# Nanobody candidates against ribosomal protein L7Ae

Target, ribosomal protein L7Ae from Eubacteriales: MTSKDRVYGMLGLAMRAGKLVSGSDAVIGAIRSGGVELLIITKDISRNSLEKILKNTGDKEITCYSFGTSEELGYALGKPDRTVAAIMDKSFAEGVSAILENINEEEDT

Starting nanobody, numbered sequentially along the chain: EVQLVESGGGLVQPGGSLRLSCAASDYISRFAVLGWYRQAPGKGREFVAAIILGILTRYADSVKGRFTISRDNSKNTVYLQMNSLRAEDTAVYYCAAKYGLGGDADYWGQGTQVTVSS

Modelled complex:
């Protein structure tokens, strides 16, 4: 199982546990509520969508990773293409971050 | 542990140009924000430029239109093109990287000196 598969598996689990929201409007709502532990933003997000998210983060410190494509994220969550997801739970966020921080050529060969 | 090493600093006349480079020891595509800060003698460290997720760029008002941040993922290097340099740009320039949006940088370089003498 690749590190990419592990990330998407955990995102799917977080979704089923009610600990993840996806899509720009839902993520912005979660950011404003102050409960976001981790953002996943896809590499193919448009400039306008990213600016909208950044406008709503203000001076809050939110851990964020650029990962995957909107097609891949949508598939993992059982949704149409998604460019952004927010994890609302510290344990899921820490688990996903740990995998993402260790993705490199040595791990994926 | 990620290491950032700046280069390209030096002495330049007002109106001149320099290009700073920041080589990273790991993939720069893993960071949400890559940026440049500077610190003049007797002053605090101030924001210069950032590239966010490789998509958006932001600049301090004092450098907007003169400086351009860019990156080359294949070389794990971040650049700062500095044009129309002024004496006020004299400072030690630091490369910075972070995983998050907002907050302090996770990694800093040791800095490279830029001196603009009139």
């Amino acid at each position: 199982m690749t590190s990419k598969d592990r990330v998407y598996g955990m995102l799917g689990l977080a979704m089923r546990a009610g600990k993840l929201v996806s899509g720009s409007d839902a993520v912005i709502g979660a950011i404003r509520s102050g409960g976001v532990e981790l953002l996943i933003i896809t590499k193919d997000i448009s400039r306008n969508s990213l600016e909208k998210i950044l406008k709503n983060t203000g001076d809050k410190e939110i851990t964020c990773y650029s990962f995957g494509t909107s097609e891949e994220l949508g598939y993992a969550l059982g949704k149409p293409d998604r460019t952004v997801a927010a994890i609302m739970d510290k344990s899921f966020a820490e688990g996903v971050s740990a995998i993402l921080e260790n993705i490199n050529e040595e791990e994926d060969t | 542990e990620v290491q950032l090493v700046e280069s390209g600093g030096g002495l330049v006349q007002p109106g001149g140009s320099l290009r700073l480079s920041c080589a990273a020891s790991d993939y720069i595509s893993r960071f949400a924000v890559l940026g440049w800060y500077r610190q003049a003698p007797g002053k605090g460290r101030e924001f210069v430029a950032a590239i966010i997720l490789g998509i958006l760029t932001r600049y301090a008002d004092s450098v907007k239109g003169r400086f351009t941040i860019s990156r080359d993922n294949s070389k794990n290097t971040v650049y700062l093109q500095m044009n129309s340099l002024r004496a006020e740009d004299t400072a030690v320039y630091y490369c910075a990287a972070k995983y998050g949006l907002g907050g302090d940088a996770d990694y800093w370089g040791q800095g490279t000196q830029v001196t603009v003498s009139s």

All structures and binding effects here were predicted by computation, and none was measured.

## Candidate 1: I52M, L53R, L56K

The starting nanobody was the first template. In its CDR2, Ile52 touched target Leu54, Leu53 lay against target Ile41, Leu50, Cys64 and Ser66, and Leu56 met target Arg47, Leu50 and Glu51.

With I52M, L53R and L56K, the binder appeared in the model to bind far less tightly. No reliable pose emerged. Placing positive charges on a largely nonpolar patch beside target Arg47 may have been costly, though no change was isolated.

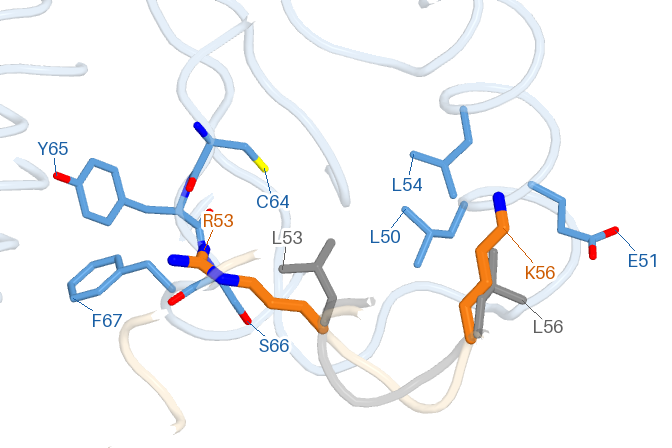
L53R and L56K overlaid on the template's pose near target Leu50, Glu51 and Cys64, with old side chains gray, new ones orange and target residues blue. Each close-up shows one of several predicted models, with close polar atoms joined by dashes; a bond that most other predictions lack is treated as absent in the text.

## Candidate 2: Y27F, R30L, L56K

In CDR1, Tyr27 rested on target Asn104, while Arg30 lay against target Glu101 and hydrogen-bonded to its backbone. Binder Leu56 touched target Arg47, Leu50 and Glu51.

Against the template, this variant lost heavily on predicted affinity. It could not be placed with confidence. L56K, shared with candidate 1, was one suspect, and removing the binder's polar side chain at 30 was another.

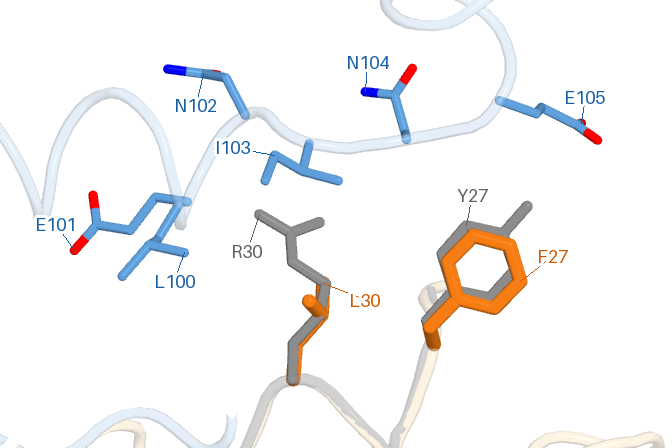
R30L and Y27F overlaid on the template's pose near target Glu101 and Asn104.

## Candidate 3: G100A

Gly100 in CDR3 only grazed target Ile62, Thr63 and Cys64.

Our model suggested that G100A enhanced recognition of the target. The new alanine settled against target Glu61 and Ile62, its methyl group probably filling a little free space in this pose. This candidate became the template.

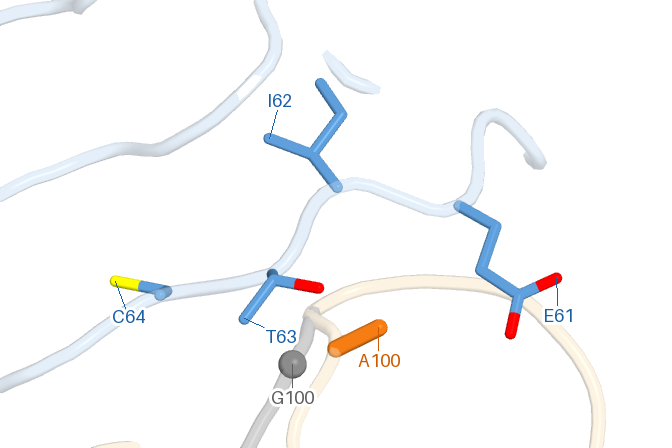
G100A beside target Glu61, Ile62, Thr63 and Cys64.

## Candidate 4: Y27F, S29E, A100T

Binder Tyr27 contacted target Asn104, binder Ser29 brushed target Glu105, and binder Ala100 sat on target Glu61 and Ile62.

With these changes applied, binding was predicted to be roughly maintained. Phe27 kept the Asn104 contact, suggesting that the tyrosine hydroxyl was dispensable. Glu29 only skimmed target Lys43, and Thr100 added target Thr63 without evident benefit. The template was kept.

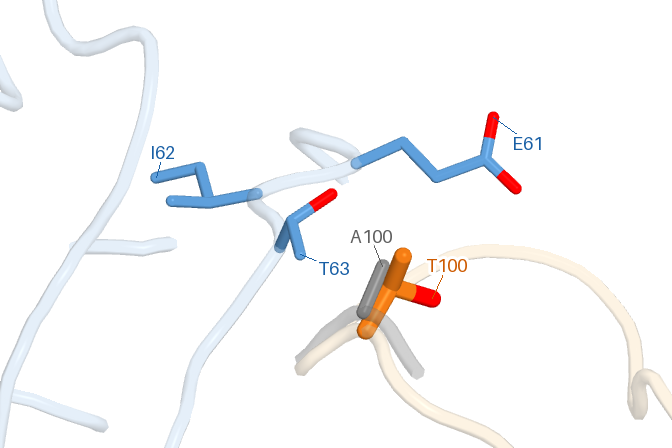
A100T beside target Glu61, Ile62 and Thr63.

## Candidate 5: Y27H, I52P, G103D

Binder Tyr27 and Ile52 touched target Asn104 and Leu54, respectively. Gly103 in CDR3 lay at the edge of target Asp59, Lys60 and Glu61.

Predicted affinity for this variant went down sharply, and the model found no dependable pose. Proline may have distorted CDR2, or the aspartate may have been repelled by the target's acidic loop.

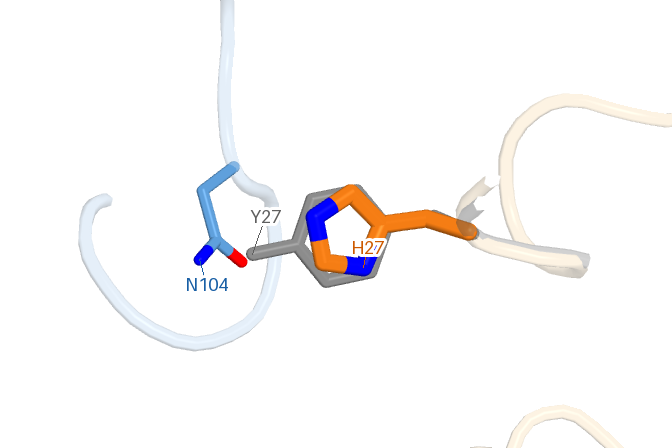
Y27H overlaid on the template's pose near target Asn104.

## Candidate 6: L56F

In the template, binder Leu56 lay along a target helix, touching Arg47, Leu50, Glu51 and Leu54.

With L56F, the binder appeared to bind much less tightly in the prediction. The ring kept target Arg47 and Leu50 but traded Glu51 and Leu54 for Ile45 and Ser46. Binder Ile55 lost target Leu50 and its backbone hydrogen bond to Arg47. New contacts, including a salt bridge from binder Arg30 to target Glu105, apparently did not compensate in this template.

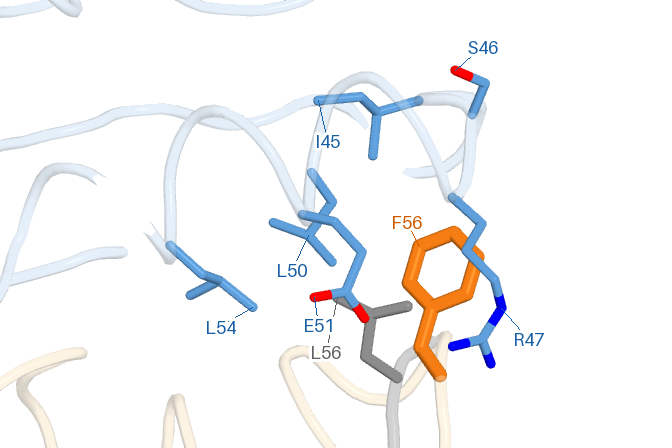
L56F among target Ile45, Ser46, Arg47, Leu50, Glu51 and Leu54.

## Candidate 7: L56H, R58H, Y99I

Binder Leu56 lay on the target helix, and binder Arg58 formed a salt bridge with Glu51 there. Tyr99 in CDR3 made a backbone-to-backbone hydrogen bond with target Cys64.

Against the template, this variant lost by a wide margin on computed affinity. The pose moved. His56 hydrogen-bonded to the backbone of target Ile45, but His58 and Ile99 held no lasting contact, and binder Leu53 left target Leu50 and Ser66. Loosening CDR2 and CDR3 together probably outweighed the gains.

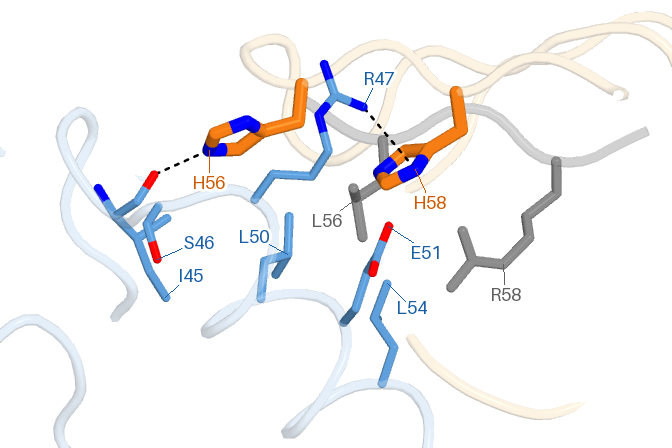
L56H and R58H near target Ile45, Arg47, Leu50 and Glu51.

## Candidate 8: I52V, L56R, L101E

Binder Ile52 and Leu56 both touched target Leu54. So did Leu101 in CDR3, which also met target Cys64 and paired its backbone with that of Ile62.

Our model suggested that these changes severely hindered recognition of the target. No credible pose was found. Charged replacements for the leucines probably suited this nonpolar surface poorly.

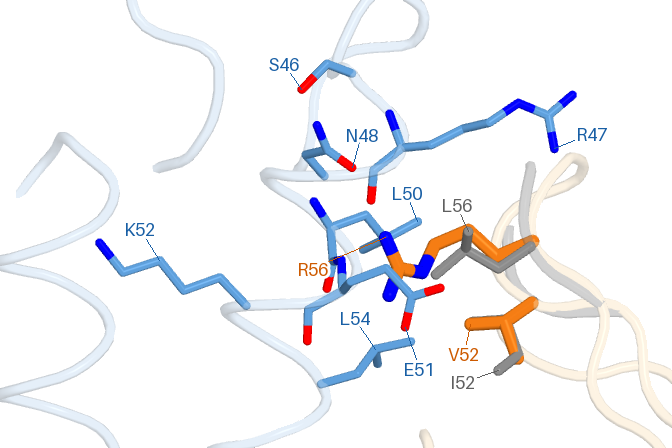
L56R and I52V overlaid on the template's pose near target Arg47, Leu50 and Leu54.

## Candidate 9: R58K, Y99R, G103D

Binder Arg58 paired with target Glu51, binder Tyr99 bonded to the Cys64 backbone, and binder Gly103 skirted target Asp59, Lys60 and Glu61.

With these changes applied, modelled binding was greatly reduced. Lys58 kept its charge but held no steady contact. Arg99 formed a salt bridge with target Glu101, yet Asp103 sat near that same negative charge. Repulsion and the loss of the Cys64 bond may both have contributed.

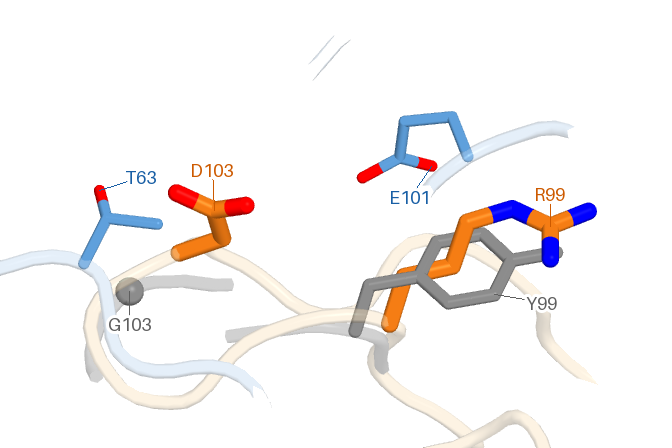
Y99R and G103D near target Thr63 and Glu101, with the template overlaid on the new pose.

## Candidate 10: R30Q

Binder Arg30 lay against target Glu101 and hydrogen-bonded to its backbone.

Predicted affinity for the R30Q variant stayed about the same. Gln30 kept the contact without the hydrogen bond, while binder Ser29 gained a bond to the backbone of target Ile103. A positive charge at 30 therefore seemed optional. The template stayed in place.

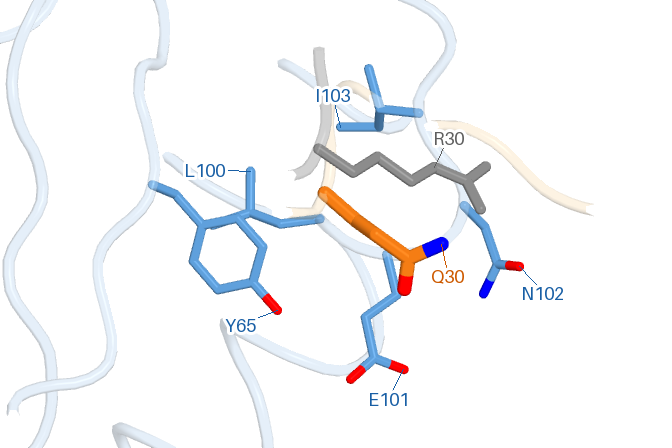
R30Q near target Tyr65, Glu101 and Ile103.

## Candidate 11: L53N, L56H, Y99M

Binder Leu53 covered target Ile41, Leu50, Cys64 and Ser66. Binder Leu56 lay on the neighboring helix, and binder Tyr99 bonded to the Cys64 backbone.

With these changes, the modelled binder appeared to bind far less tightly. In a displaced pose, Asn53 only grazed target Glu61 and Thr63, His56 had no stable partner, and Met99 moved onto target Leu50, Glu51 and Leu54. The polar replacements probably could not hold CDR2 on its patch.

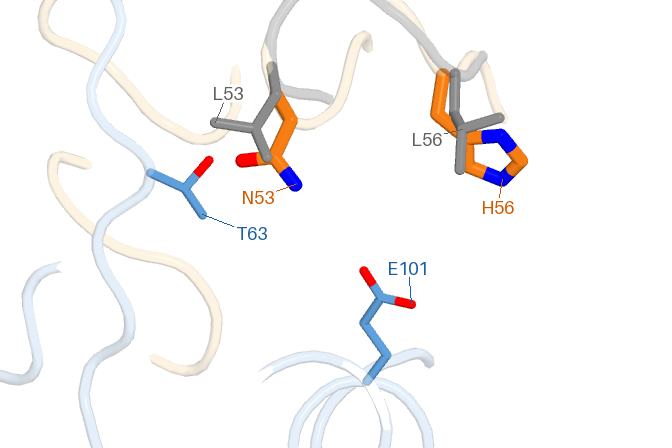
L53N and L56H with target Thr63 and Glu101, the template overlaid on the new pose.

## Candidate 12: R58H

Binder Arg58 formed a salt bridge with target Glu51.

Against the template, the R58H variant lost on predicted affinity. Histidine, shorter and mostly uncharged, made no persistent contact. The likely cost was giving up Glu51 with nothing in its place.

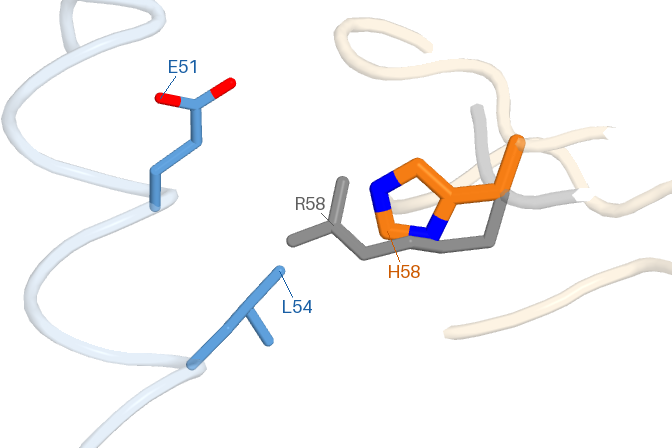
R58H near target Glu51 and Leu54.

## Candidate 13: Y27R, L56F, A100G

Binder Tyr27 touched target Asn104, binder Leu56 lay on the helix from Arg47 to Leu54, and binder Ala100 met target Glu61 and Ile62.

Our model suggested that these changes enhanced recognition of the target. The pose shifted, and Arg27 reached target Glu105 and formed a salt bridge with Asp108. Phe56 covered target Ile45, Ser46, Arg47 and Leu50. The backbones of binder Tyr99 and Gly100 bonded to target Glu61, and that of binder Thr57 to Arg47.

L56F alone had scored poorly, and A100G undid an earlier gain, so their value probably depended on context. Arginine suited the target's acidic helix, but its share could not be separated. This candidate became the template.

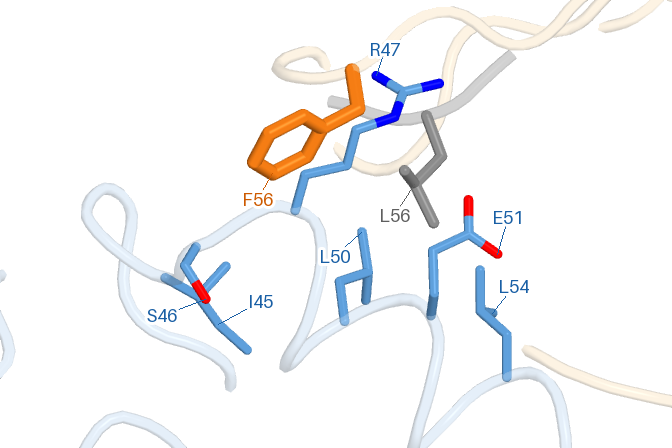
L56F beside target Ile45, Ser46, Arg47 and Leu50.

## Candidate 14: I55L, R58Y, D104E

Binder Ile55 now touched target Lys43, binder Arg58 still paired with target Glu51, and Asp104 in CDR3 brushed target Asp59 and Glu61.

With these changes applied, binding was predicted to be enhanced. Leu55 kept Lys43, and Glu104 stayed marginal. Tyr58 lay across target Glu51 and Leu54, so ring packing may have replaced the salt bridge. Binder Ile52 regained target Leu54, while binder Leu53 added target Tyr65 and a backbone hydrogen bond to Ser66. All three changes were carried forward as the new template.

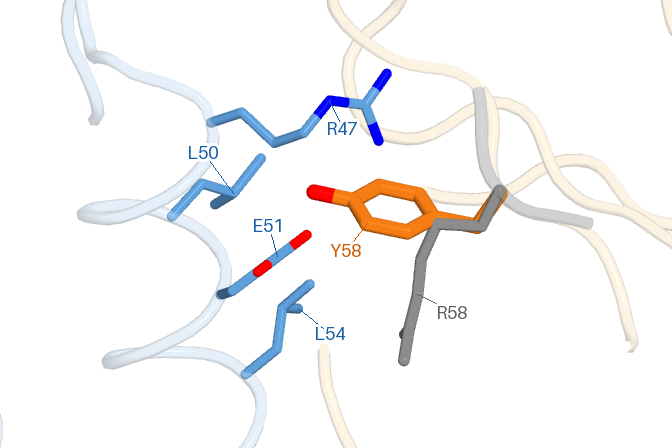
R58Y near target Arg47, Leu50, Glu51 and Leu54.

## Candidate 15: L53Y

Binder Leu53 contacted target Ile41, Leu50, Cys64, Tyr65 and Ser66, with a backbone hydrogen bond to the last.

Predicted affinity for the L53Y variant went down steeply. Tyrosine stayed on the strand from Cys64 to Ser66 but lost Ile41, Leu50 and the hydrogen bond. Binder Ile52 left target Leu54, and binder Tyr99 lost its Cys64 bond. The ring was probably too bulky for the space leucine had filled.

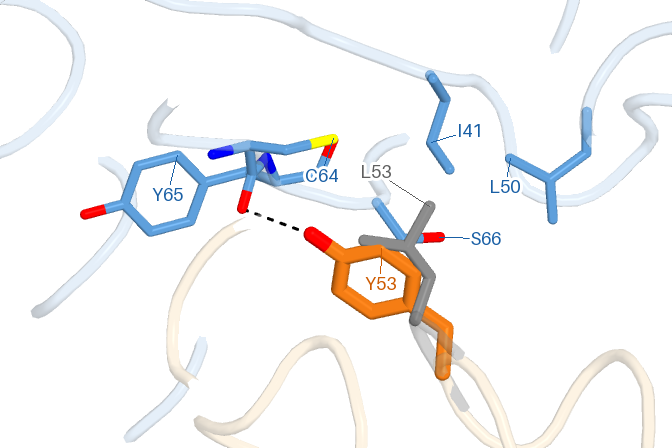
L53Y among target Ile41, Leu50, Cys64, Tyr65 and Ser66.

## Candidate 16: G100L

The backbone of binder Gly100 hydrogen-bonded to target Glu61.

With G100L, the binder appeared in the model to bind less tightly. Leucine touched target Glu61, Ile62 and Thr63, and binder Lys98 gained a salt bridge with Glu61. However, the backbone bond disappeared, and binder Leu53 lost target Leu50, Tyr65 and Ser66. Alanine and threonine had been accommodated earlier, so leucine was perhaps too large for this pose.

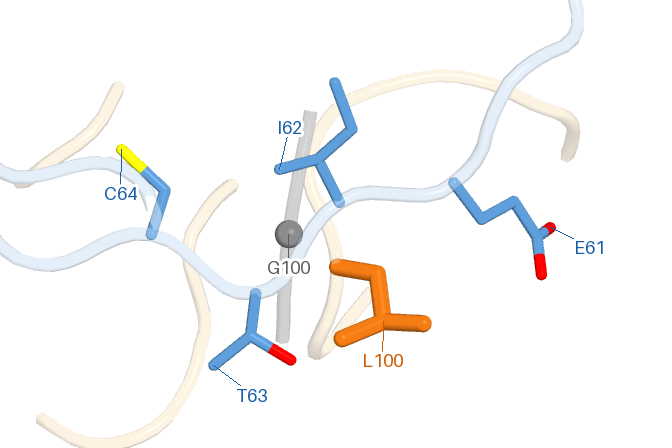
G100L beside target Glu61, Ile62, Thr63 and Cys64.

## Candidate 17: L101P

Binder Leu101 rested on target Leu54 and Cys64 and paired its backbone with that of Ile62.

Against the template, the L101P variant lost badly on predicted affinity. Proline still touched Leu54 and Cys64 and added target Thr57, but the Ile62 bond vanished, probably because proline has no backbone NH to donate. Binder Arg27 and Ser29 also lost their bonds to target Asp108.

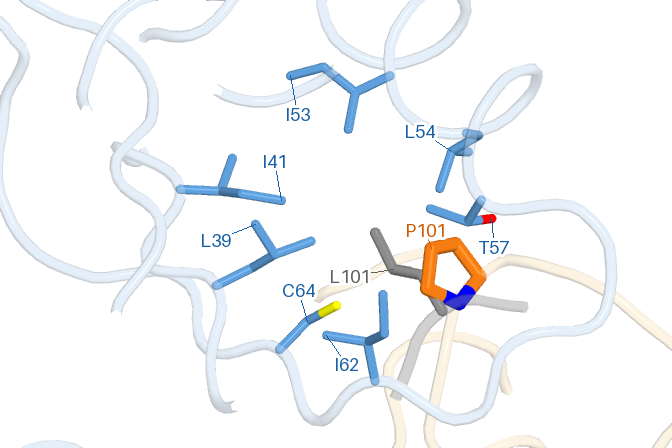
L101P near target Leu54, Thr57, Ile62 and Cys64.

## The final design

Candidate 14 was the best overall, with a confidently modelled interface and far better predicted binding than the start. It carried Y27R, I55L, L56F, R58Y and D104E, with glycine restored at 100.

Final sequence: EVQLVESGGGLVQPGGSLRLSCAASDRISRFAVLGWYRQAPGKGREFVAAIILGLFTYYADSVKGRFTISRDNSKNTVYLQMNSLRAEDTAVYYCAAKYGLGGEADYWGQGTQVTVSS

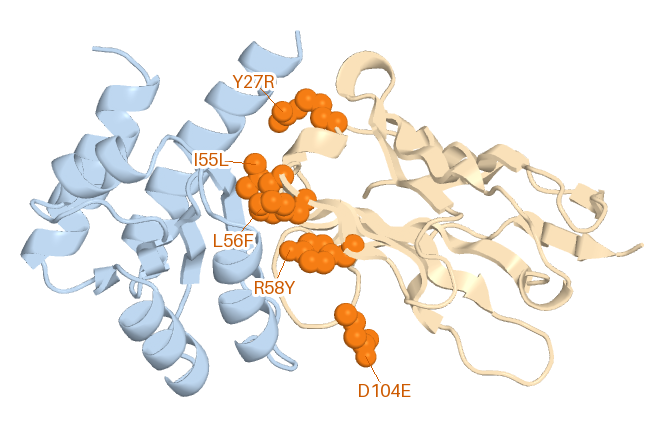
The final complex, with the target pale blue, the binder pale orange and side chains differing from the start as orange spheres.

## What the predictions favored

The predictions favored nonpolar side chains over target Ile41, Leu50, Leu54 and Cys64, supplied by binder Ile52, Leu53 and Leu101. Leucine at 53 did much better than tyrosine. Binder position 56 suited leucine or, only alongside other changes, phenylalanine. Position 58 favored a side chain that reached target Glu51, whether arginine by charge or tyrosine by packing.

In CDR3, the model favored backbone pairing of binder Tyr99 and Leu101 with target Cys64 and Ile62, with a small residue between them. CDR1 was more tolerant, and in the final design Arg27 and Arg30 complemented the target's acidic helix at Glu101 and Asp108.

The predictions argued against proline at binder position 101, leucine at 100 and histidine at 58. Charged or polar replacements at 53, 56 and 101, and aspartate at 103, also looked best avoided, although these were tested only in combinations.